Nanobody mutations against BnaA01g32690D

The target is the BnaA01g32690D protein from Pentapetalae: MEGGEEAGAEIMVDSKDLQQQSKALDKLTDRVEDRQLDSNRVQSAMASIAASREADLNAKRLREKELASVKINAADVELIVNELELEKNVVERTLREHKGDAVAATRELLSRYPL

The starting nanobody, numbered sequentially like the target, is: QVQLQESGGGLVQAGGSLRLSCAASGNISIVLNMGWYRQAPGKEREFVASISILGKTKYADSVKGRFTISRDNAKNTVYLQMNSLKPEDTAVYYCAVRLLGGPYRPDYGYYWGQGTQVTVSS

Modelled complex:
């Protein structure tokens, strides 16, 4: 018998669970009310997961919009790209994450890509 | 303020060797590039050698094979090993560094030392 938790809907997307579901209580015949309750729990869990995913997507969109609005110095980008031999998009994003602070961004890049 | 202190200059016979050192101190951010330039009397300051933060080296053709540049990133120090010295190498040698950012960059992001005299007698 395979038990489910409230997070089971997400786990059920990534894992097997149905091969063993019927084993221990198979011989009981009054599952109609239990199936209705389990269906309501699954629907509620799926609705909660969907709402959480929508909130995560909206937060990600807002974060990306905020990052894109951060002003960065093109000369700093060119200098860091050339001296650290990194991809331009990586350098630009790191600069934006550090509010255009070239020193802070470069320290992070050096720790991320050890020499 | 950023300060650069060169050392290791002096008088040496042709064919001899000297090792220059330059330590950067003060309000140091990230030292991207370190190098050496030289200036003989009446001439323009010329490039000698440089080393990037990644350890990539460049040399003027006139010193290639005779001079070796290296750096110690932990000490913000650059070295120039000068072998097989010629009278033509006689000059004041200047340390130069390029910092990323910082509170002041008056010459396009380069900071210069005061120089150390190298004299090669024949």
């Amino acid at each position: 018998m395979e038990g489910g938790e409230e997070a089971g809907a997400e786990i059920m997307v990534d894992s097997k669970d149905l091969q063993q579901q019927s084993k221990a209580l198979d011989k009981l015949t009054d599952r109609v009310e239990d199936r209705q309750l389990d269906s309501n729990r699954v629907q509620s869990a799926m609705a909660s997961i969907a709402a959480s995913r929508e909130a995560d997507l909206n937060a990600k969109r807002l974060r990306e919009k905020e990052l894109a609005s951060v002003k960065i110095n093109a000369a700093d980008v060119e200098l860091i790209v050339n001296e650290l031999e990194l991809e331009k998009n990586v350098v630009e994003r790191t600069l934006r994450e550090h509010k255009g602070d070239a020193v802070a961004a470069t320290r992070e890049l050096l720790s991320r890509y050890p020499l | 303020q950023v300060q650069l202190q060169e050392s290791g200059g002096g008088l040496v016979q042709a064919g001899g060797s000297l090792r220059l050192s330059c330590a950067a101190s003060g309000n140091i951010s990230i030292v991207l590039n370190m190098g050496w330039y030289r200036q003989a009397p009446g001439k323009e300051r010329e490039f000698v050698a440089s080393i990037s933060i990644l350890g990539k080296t460049k040399y003027a053709d006139s010193v290639k094979g005779r001079f070796t540049i290296s750096r110690d990133n932990a000490k913000n120090t650059v070295y120039l090993q000068m072998n097989s010295l010629k009278p033509e190498d006689t000059a004041v040698y200047y340390c130069a560094v390029r910092l990323l950012g910082g509170p002041y960059r008056p010459d396009y992001g380069y900071y210069w030392g005061q120089g150390t005299q190298v004299t090669v007698s024949s």

Each effect described here comes from rating the interface of a predicted structure, so structures and outcomes alike are computed, not measured.

1. What happens on mutating the binder's leucine 100 to phenylalanine, in CDR3? The design ranks worse, so the starting sequence remains the baseline. Leu100 rests against the target's Leu79, Ala102, Val103 and Thr106, a largely nonpolar patch on its helices. Phenylalanine is hydrophobic too, but the variant cannot be placed reliably on the target, perhaps because a rigid ring fits this patch poorly.

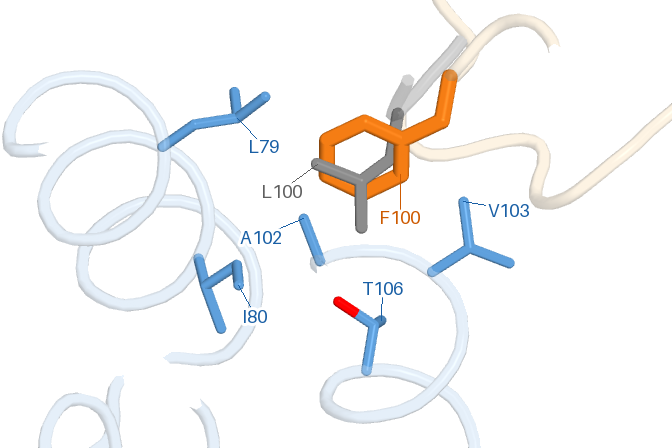
Leucine 100 to phenylalanine near target Leu79, Ala102, Val103 and Thr106, with the old side chain gray, the new one orange and target residues blue. Only one of the repeated predictions is pictured each time, with dashes for its possible hydrogen bonds; only those that persist from model to model count as bonds in the text.

2. How does leucine 32 to isoleucine, in CDR1, fare? It ranks about the same and is not kept. Ile32 retains leucine's contacts with the target's Leu79 and Glu83 and also reaches Leu84. The binder's Asn33 gains a hydrogen bond to Glu83, while its Ile53 loses the target's Leu110, so gains and losses may cancel.

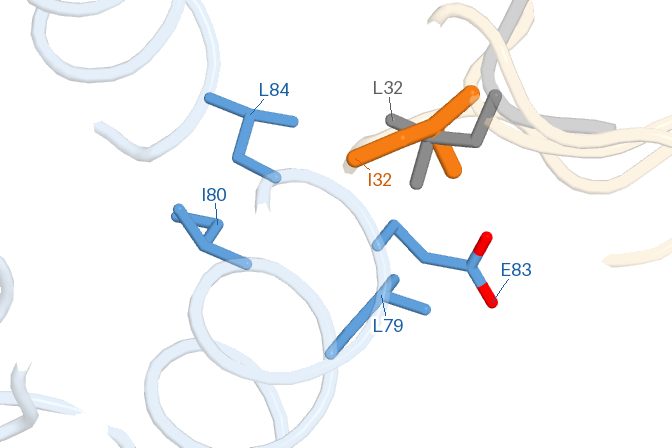
Leucine 32 to isoleucine, with target Leu79, Ile80, Glu83 and Leu84.

3. What about leucine 100 to serine? This is a poorer predicted binder, and Leu100 stays. No dependable arrangement of the complex emerges. A small polar side chain would leave much of the target patch around Leu79 and Val103 uncovered. Together with step 1, this suggests that the position needs both hydrophobicity and a suitable shape.

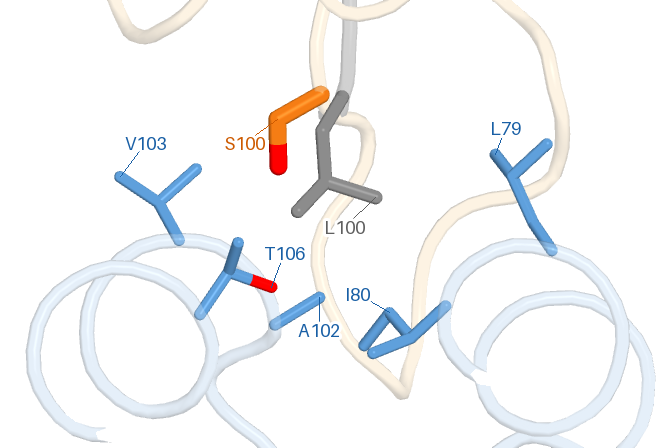
Leucine 100 to serine, laid onto the earlier pose, with target Leu79, Ala102, Val103 and Thr106.

4. What follows from serine 29 to glycine, in CDR1? Predicted affinity is higher, and this design becomes the baseline. Ser29 lies against the target's Val103, whereas Gly29 only grazes Arg107. Further away, the binder's Tyr108 gains contact with the target's Ala75. The local contacts do not explain the improvement, though glycine's flexibility may let the loop settle more comfortably.

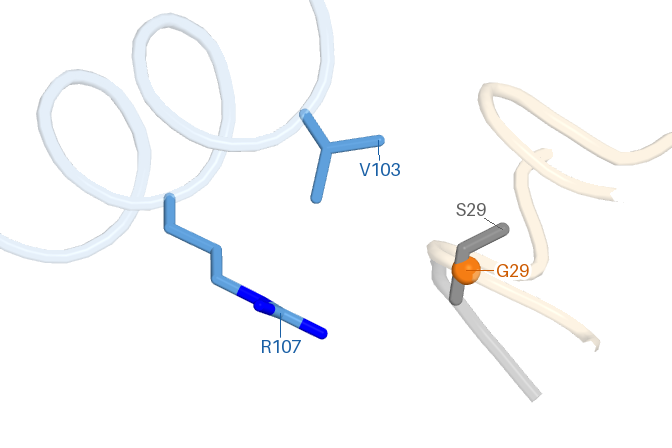
Serine 29 to glycine, with target Val103 and Arg107.

5. Suppose we combine leucine 32 to threonine with tyrosine 108 to tryptophan, in CDR3? The pair ranks far worse and is dropped. In the baseline, Leu32 touches the target's Leu79 and Glu83, while Tyr108 meets Ala75 and Leu79 and hydrogen bonds to Asp76. The variant's position on the target is uncertain. Threonine offers less nonpolar surface and tryptophan lacks tyrosine's hydroxyl, so either could be responsible.

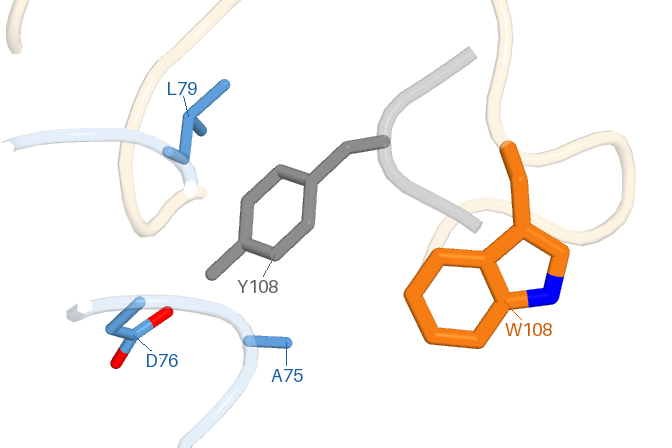
Tyrosine 108 to tryptophan, laid onto the earlier pose, with target Ala75, Asp76 and Leu79.

6. What does arginine 98 to leucine do in CDR3? The design is predicted to bind better and is carried forward. Arg98 touches the target's Leu79; Leu98 keeps that contact and adds Glu83. A compact nonpolar side chain probably suits Leu79 and the carbon stem of Glu83 better than a long charged one. The gain comes even though the binder's Tyr108 loses its hydrogen bond to the target's Asp76.

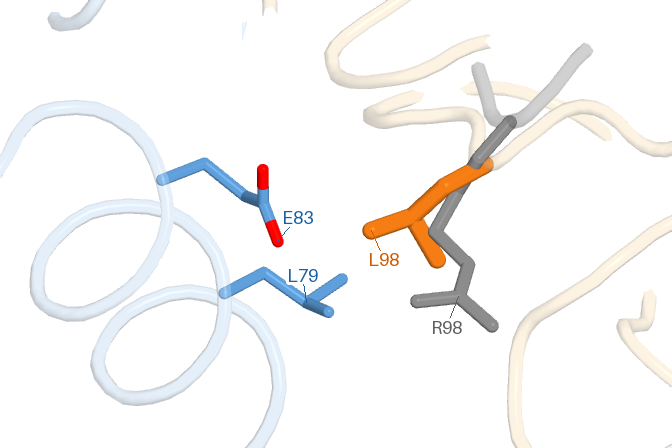
Arginine 98 to leucine, with target Leu79 and Glu83.

7. How do asparagine 33 to arginine, in CDR1, and tyrosine 108 to arginine work together? They give a better predicted binder and the next baseline. Asn33 hydrogen bonds to the target's Glu83, and Arg33 replaces that bond with a salt bridge while still lying against the side chain. Tyr108 by now has no consistent contact, and Arg108 only brushes the target's Ala75. Added positive charge plausibly suits this acidic helix, but neither mutation can be credited alone.

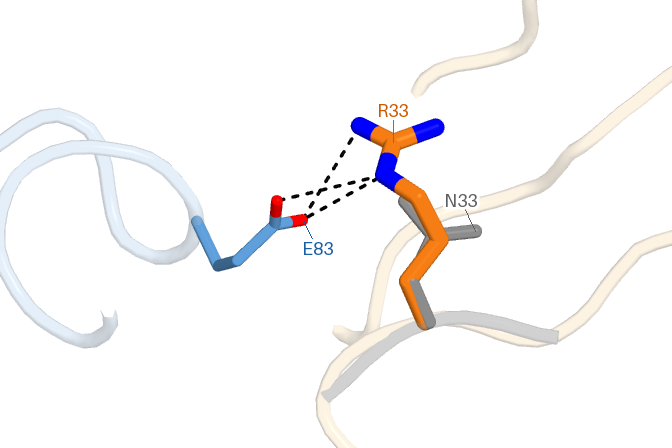
Asparagine 33 to arginine, with target Glu83.

8. What comes of leucine 99 to valine with glycine 102 to serine, both in CDR3? Predicted affinity is essentially unchanged, and neither is kept. Leu99 scarcely reaches the target's Leu79, Val99 makes no lasting contact, and binder position 102 stays clear in both forms. The binder's Leu100 gains contact with the target's Asp76, and its Arg108 forms a salt bridge with Glu78, without evident benefit.

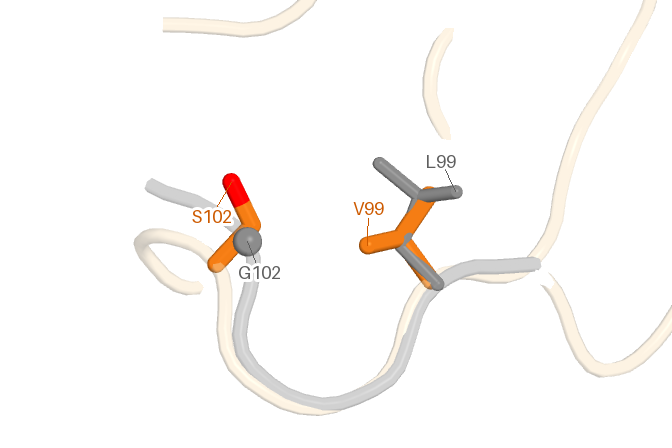
Leucine 99 to valine and glycine 102 to serine, with no target residue close enough to draw.

9. Does lysine 56 to arginine, in CDR2, make a difference? The design ranks level with the baseline, which stands. Both side chains form a salt bridge with Glu85, in a target loop. Arginine also lies along that glutamate, and the binder's Leu100 picks up the target's Asp76. Either positive residue appears to serve here.

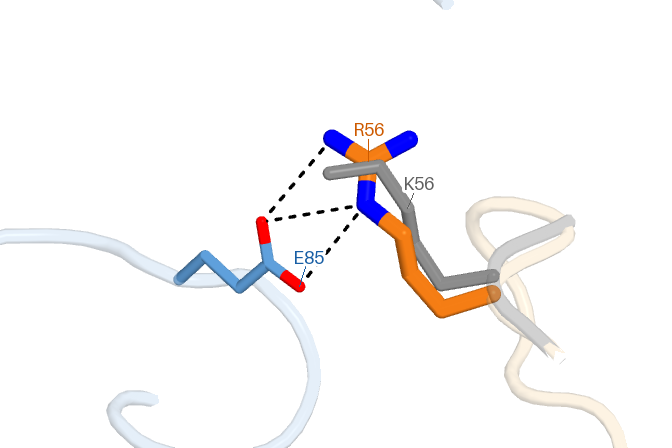
Lysine 56 to arginine, with target Glu85.

10. What if we make leucine 32 to phenylalanine, serine 52 to arginine, isoleucine 53 to leucine and leucine 98 to arginine at once? Predicted affinity is far lower, and the set is discarded. In the baseline, Leu32 and Leu98 both cover the target's Leu79 and Glu83, while in CDR2 Ser52 grazes Glu83 and Ile53 meets Leu110. The variant has no reliable placement. Larger side chains may crowd the area around Glu83, and Arg98 undoes step 6, but these effects cannot be separated.

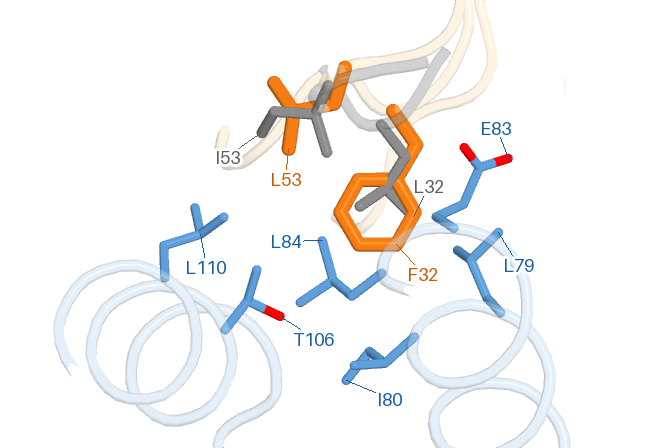
Leucine 32 to phenylalanine and isoleucine 53 to leucine, with target Leu79, Glu83, Leu84 and Leu110.

11. And glycine 101 to methionine, in CDR3? It ranks about the same, so the baseline holds. Gly101 skims the target's Val103, and the much longer Met101 only skims Ala102 and Val103. The binder's Pro103 and Arg108 gain contacts with the target's Asp101 and Asp76, respectively. Binder position 101 seems to lie at the rim, where there is room but little to grip.

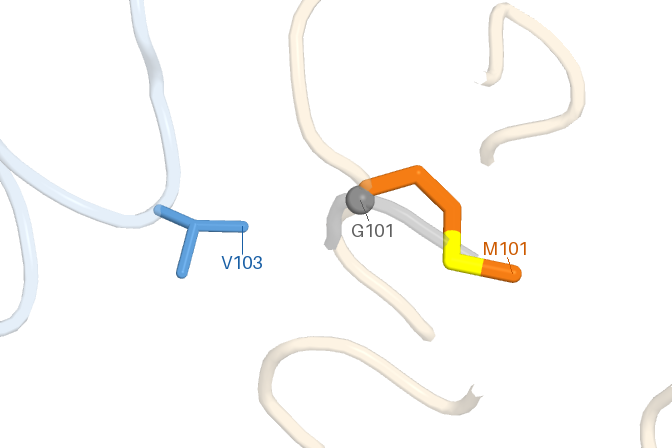
Glycine 101 to methionine, with target Val103.

12. Where do glycine 29 to histidine, valine 31 to isoleucine, arginine 33 to asparagine and leucine 100 to glycine lead? The result is a far poorer predicted binder, with no trustworthy pose, and it is set aside. Gly29 and Val31 have no regular contact in the baseline. Arg33, however, supplies a salt bridge to the target's Glu83, and Leu100 sits against Ile80, Ala102 and Thr106. Removing these side chains is a likely cause, consistent with step 3, though no mutation is isolated.

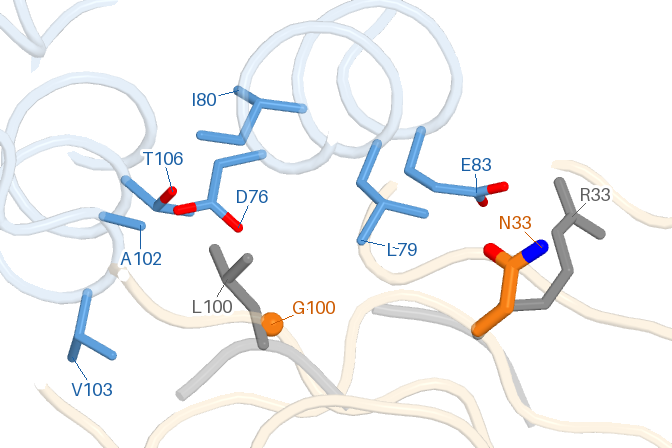
Leucine 100 to glycine and arginine 33 to asparagine, laid onto the earlier pose, with target Ile80, Glu83, Ala102 and Thr106.

13. What is the effect of isoleucine 53 to glutamate with lysine 56 to alanine? The design is predicted to bind far worse and is not kept. Ile53 normally leans on the target's Leu110, and Lys56 pairs with Glu85; the variant's binding mode is unresolved. It puts negative charge where a nonpolar contact was and removes a positive partner for Glu85. Either could be costly beside an acidic surface.

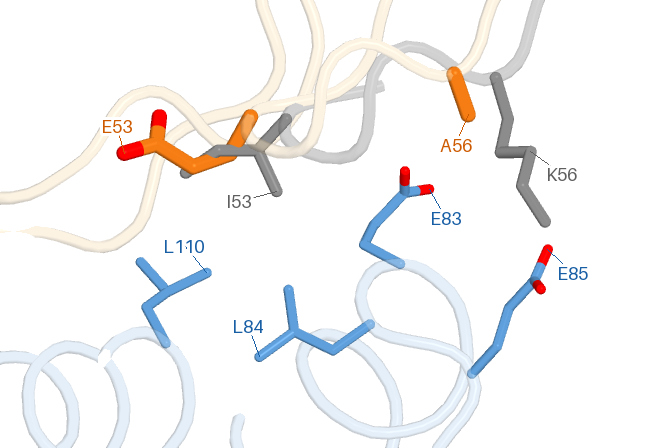
Isoleucine 53 to glutamate and lysine 56 to alanine, with target Glu83, Leu84, Glu85 and Leu110.

14. How does glycine 102 to serine behave by itself? The ranking hardly moves, and Gly102 stays. Neither residue makes a lasting contact with the target. A salt bridge appears between the binder's Arg105 and the target's Asp76, but as in step 8, an extra charge pair brings no clear gain.

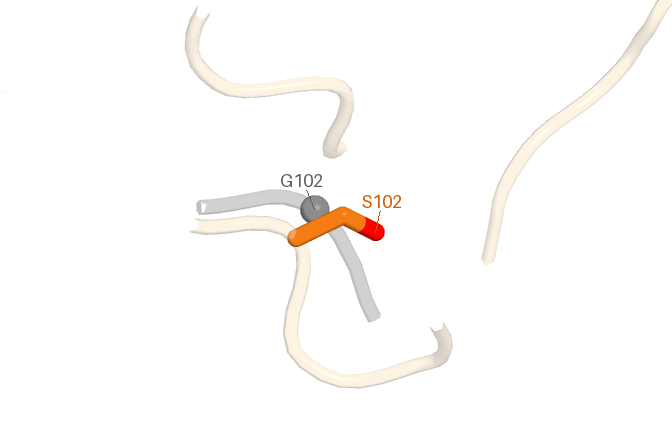
Glycine 102 to serine, with no target residue close enough to draw.

15. What happens with arginine 108 to lysine? Predicted affinity stays about where it is, and Arg108 is retained. Its faint contact with the target's Ala75 disappears with lysine, while the binder's Arg105 again pairs with the target's Asp76. The swap preserves the charge and gives up very little contact, which may be why it matters so little.

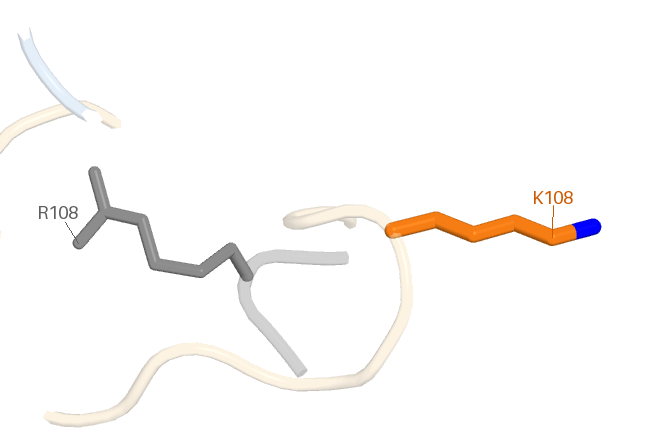
Arginine 108 to lysine, with the old binder laid onto the new pose and no target residue close enough to draw.

16. What about lysine 56 to arginine together with three CDR3 mutations, glycine 101 to leucine, tyrosine 104 to proline and tyrosine 110 to tryptophan? This combination ranks better and becomes the baseline. Arg56 keeps the salt bridge to the target's Glu85 and lies closely against it. Leu101, like glycine, only brushes the target's Val103, and binder positions 104 and 110 make no consistent contact before or after. The binder's Pro103 gains the target's Asp101 and its Arg108 gains Leu79, while its Leu100 loses Thr106. Since Arg56 alone is neutral in step 9, a change in CDR3 shape may contribute, but the contacts do not single out a cause.

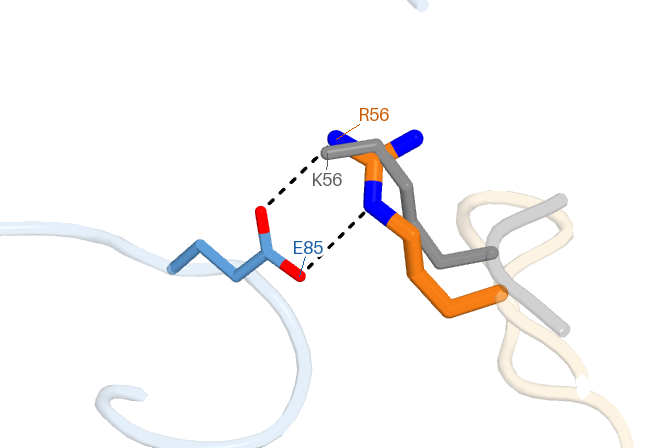
Lysine 56 to arginine, with target Glu85.

17. How does leucine 98 to phenylalanine compare? It is predicted to bind worse, so Leu98 remains. The ring still touches the target's Leu79 but loses Glu83, and the binder's Arg108 comes away from the target's Ala75. Like arginine before step 6, phenylalanine misses Glu83, suggesting that leucine's shape matters as well as its hydrophobicity.

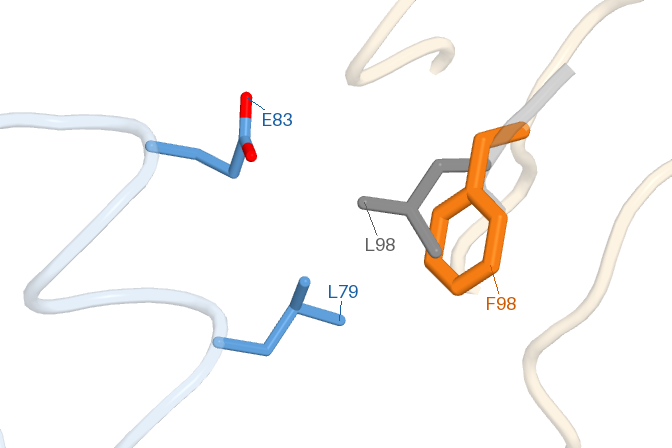
Leucine 98 to phenylalanine, with target Leu79 and Glu83.

18. What results from glycine 29 to serine, leucine 32 to tyrosine, isoleucine 53 to glutamate and arginine 56 to threonine? The design ranks far worse, cannot be positioned with confidence, and is dropped. In the baseline, Gly29 grazes the target's Val103 and Arg107, Leu32 meets Leu79 and Glu83, Ile53 meets Leu110, and Arg56 pairs with Glu85. The set reverses step 4, brings a bulky ring to position 32 and echoes the charge changes of step 13. Any of these could contribute.

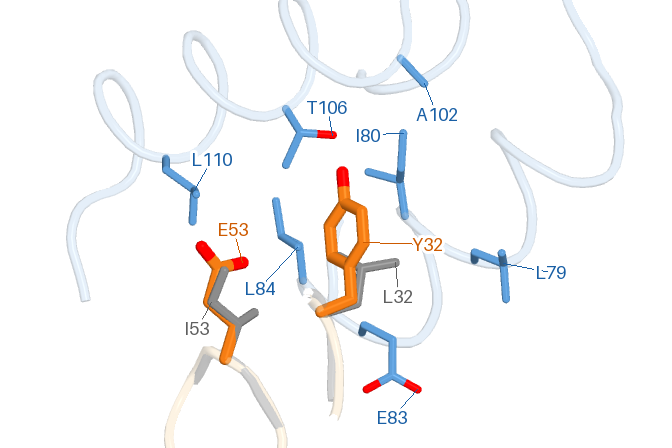
Leucine 32 to tyrosine and isoleucine 53 to glutamate, laid onto the earlier pose, with target Leu79, Glu83, Leu84 and Leu110.

19. What do valine 31 to isoleucine, leucine 98 to proline, arginine 105 to serine and aspartate 107 to glycine do together? Predicted affinity is far lower, and the baseline is unchanged. Binder positions 31, 105 and 107 have no lasting contact in either form, but Pro98 loses leucine's hold on the target's Leu79 and Glu83. The binder's Leu99 now touches both, and its Leu54 reaches Glu83. Meanwhile Arg33, Arg56 and Leu100 lose their packing against the target's Glu83, Glu85 and Ile80, respectively. Proline may distort CDR3, although the other mutations could share the blame.

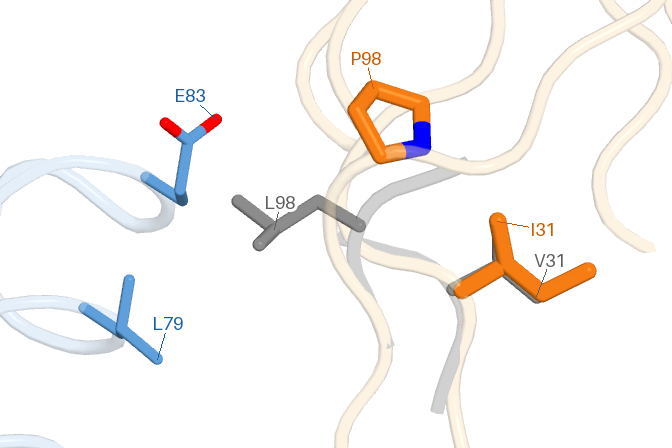
Leucine 98 to proline and valine 31 to isoleucine, with target Leu79 and Glu83.

The best design is the one from step 16, which ranks far better than the start and has a confidently predicted interface. It carries Gly29, Arg33, Arg56, Leu98, Leu101, Pro104, Arg108 and Trp110, and its sequence is: QVQLQESGGGLVQAGGSLRLSCAASGNIGIVLRMGWYRQAPGKEREFVASISILGRTKYADSVKGRFTISRDNAKNTVYLQMNSLKPEDTAVYYCAVLLLLGPPRPDRGWYWGQGTQVTVSS

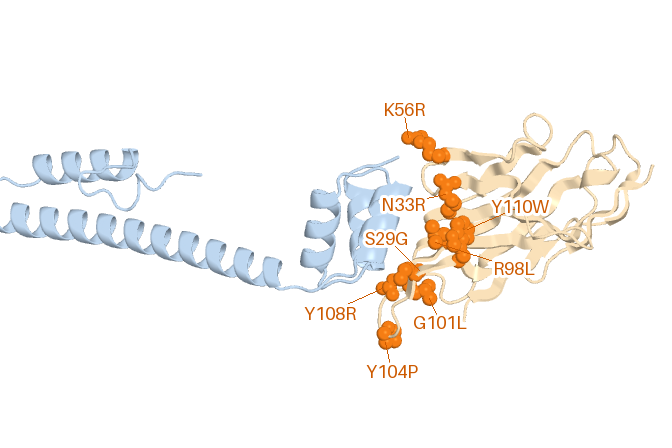
The whole final complex, with the target pale blue, the binder pale orange and side chains that differ from the start as orange spheres.

The predictions favor medium-sized aliphatic side chains against this target's helices. The binder's Leu32 and Leu98 cover the target's Leu79 and Glu83, and its Leu100 meets Ile80 and Ala102. Leucine is the best residue tried at 98 and 100, while isoleucine does about as well at 32. Binder Ile53 covers the target's Leu110. Binder Ile30, against Val103, Thr106 and Arg107, and binder Leu54, against Leu84, Glu85 and Leu115, extend the interface, as does Pro103 against Asp101, though these three are never varied.

Around that core, the predictions favor positive residues facing the target's acidic ones: binder Arg33 with Glu83, Arg56 with Glu85 and Arg108 with Asp76. Lysine ranks similarly at 56 and 108. Glycine is preferred to serine at binder position 29, and positions 101 and 102 tolerate the changes tried singly.

The clearest things to avoid are phenylalanine at binder positions 98 and 100, arginine at 98 and serine at 100. With less certainty, because they appear only in combinations, the predictions also disfavor aromatic or polar residues at 32, proline at 98, glycine at 100, and glutamate at 53 together with loss of the positive charge at 56.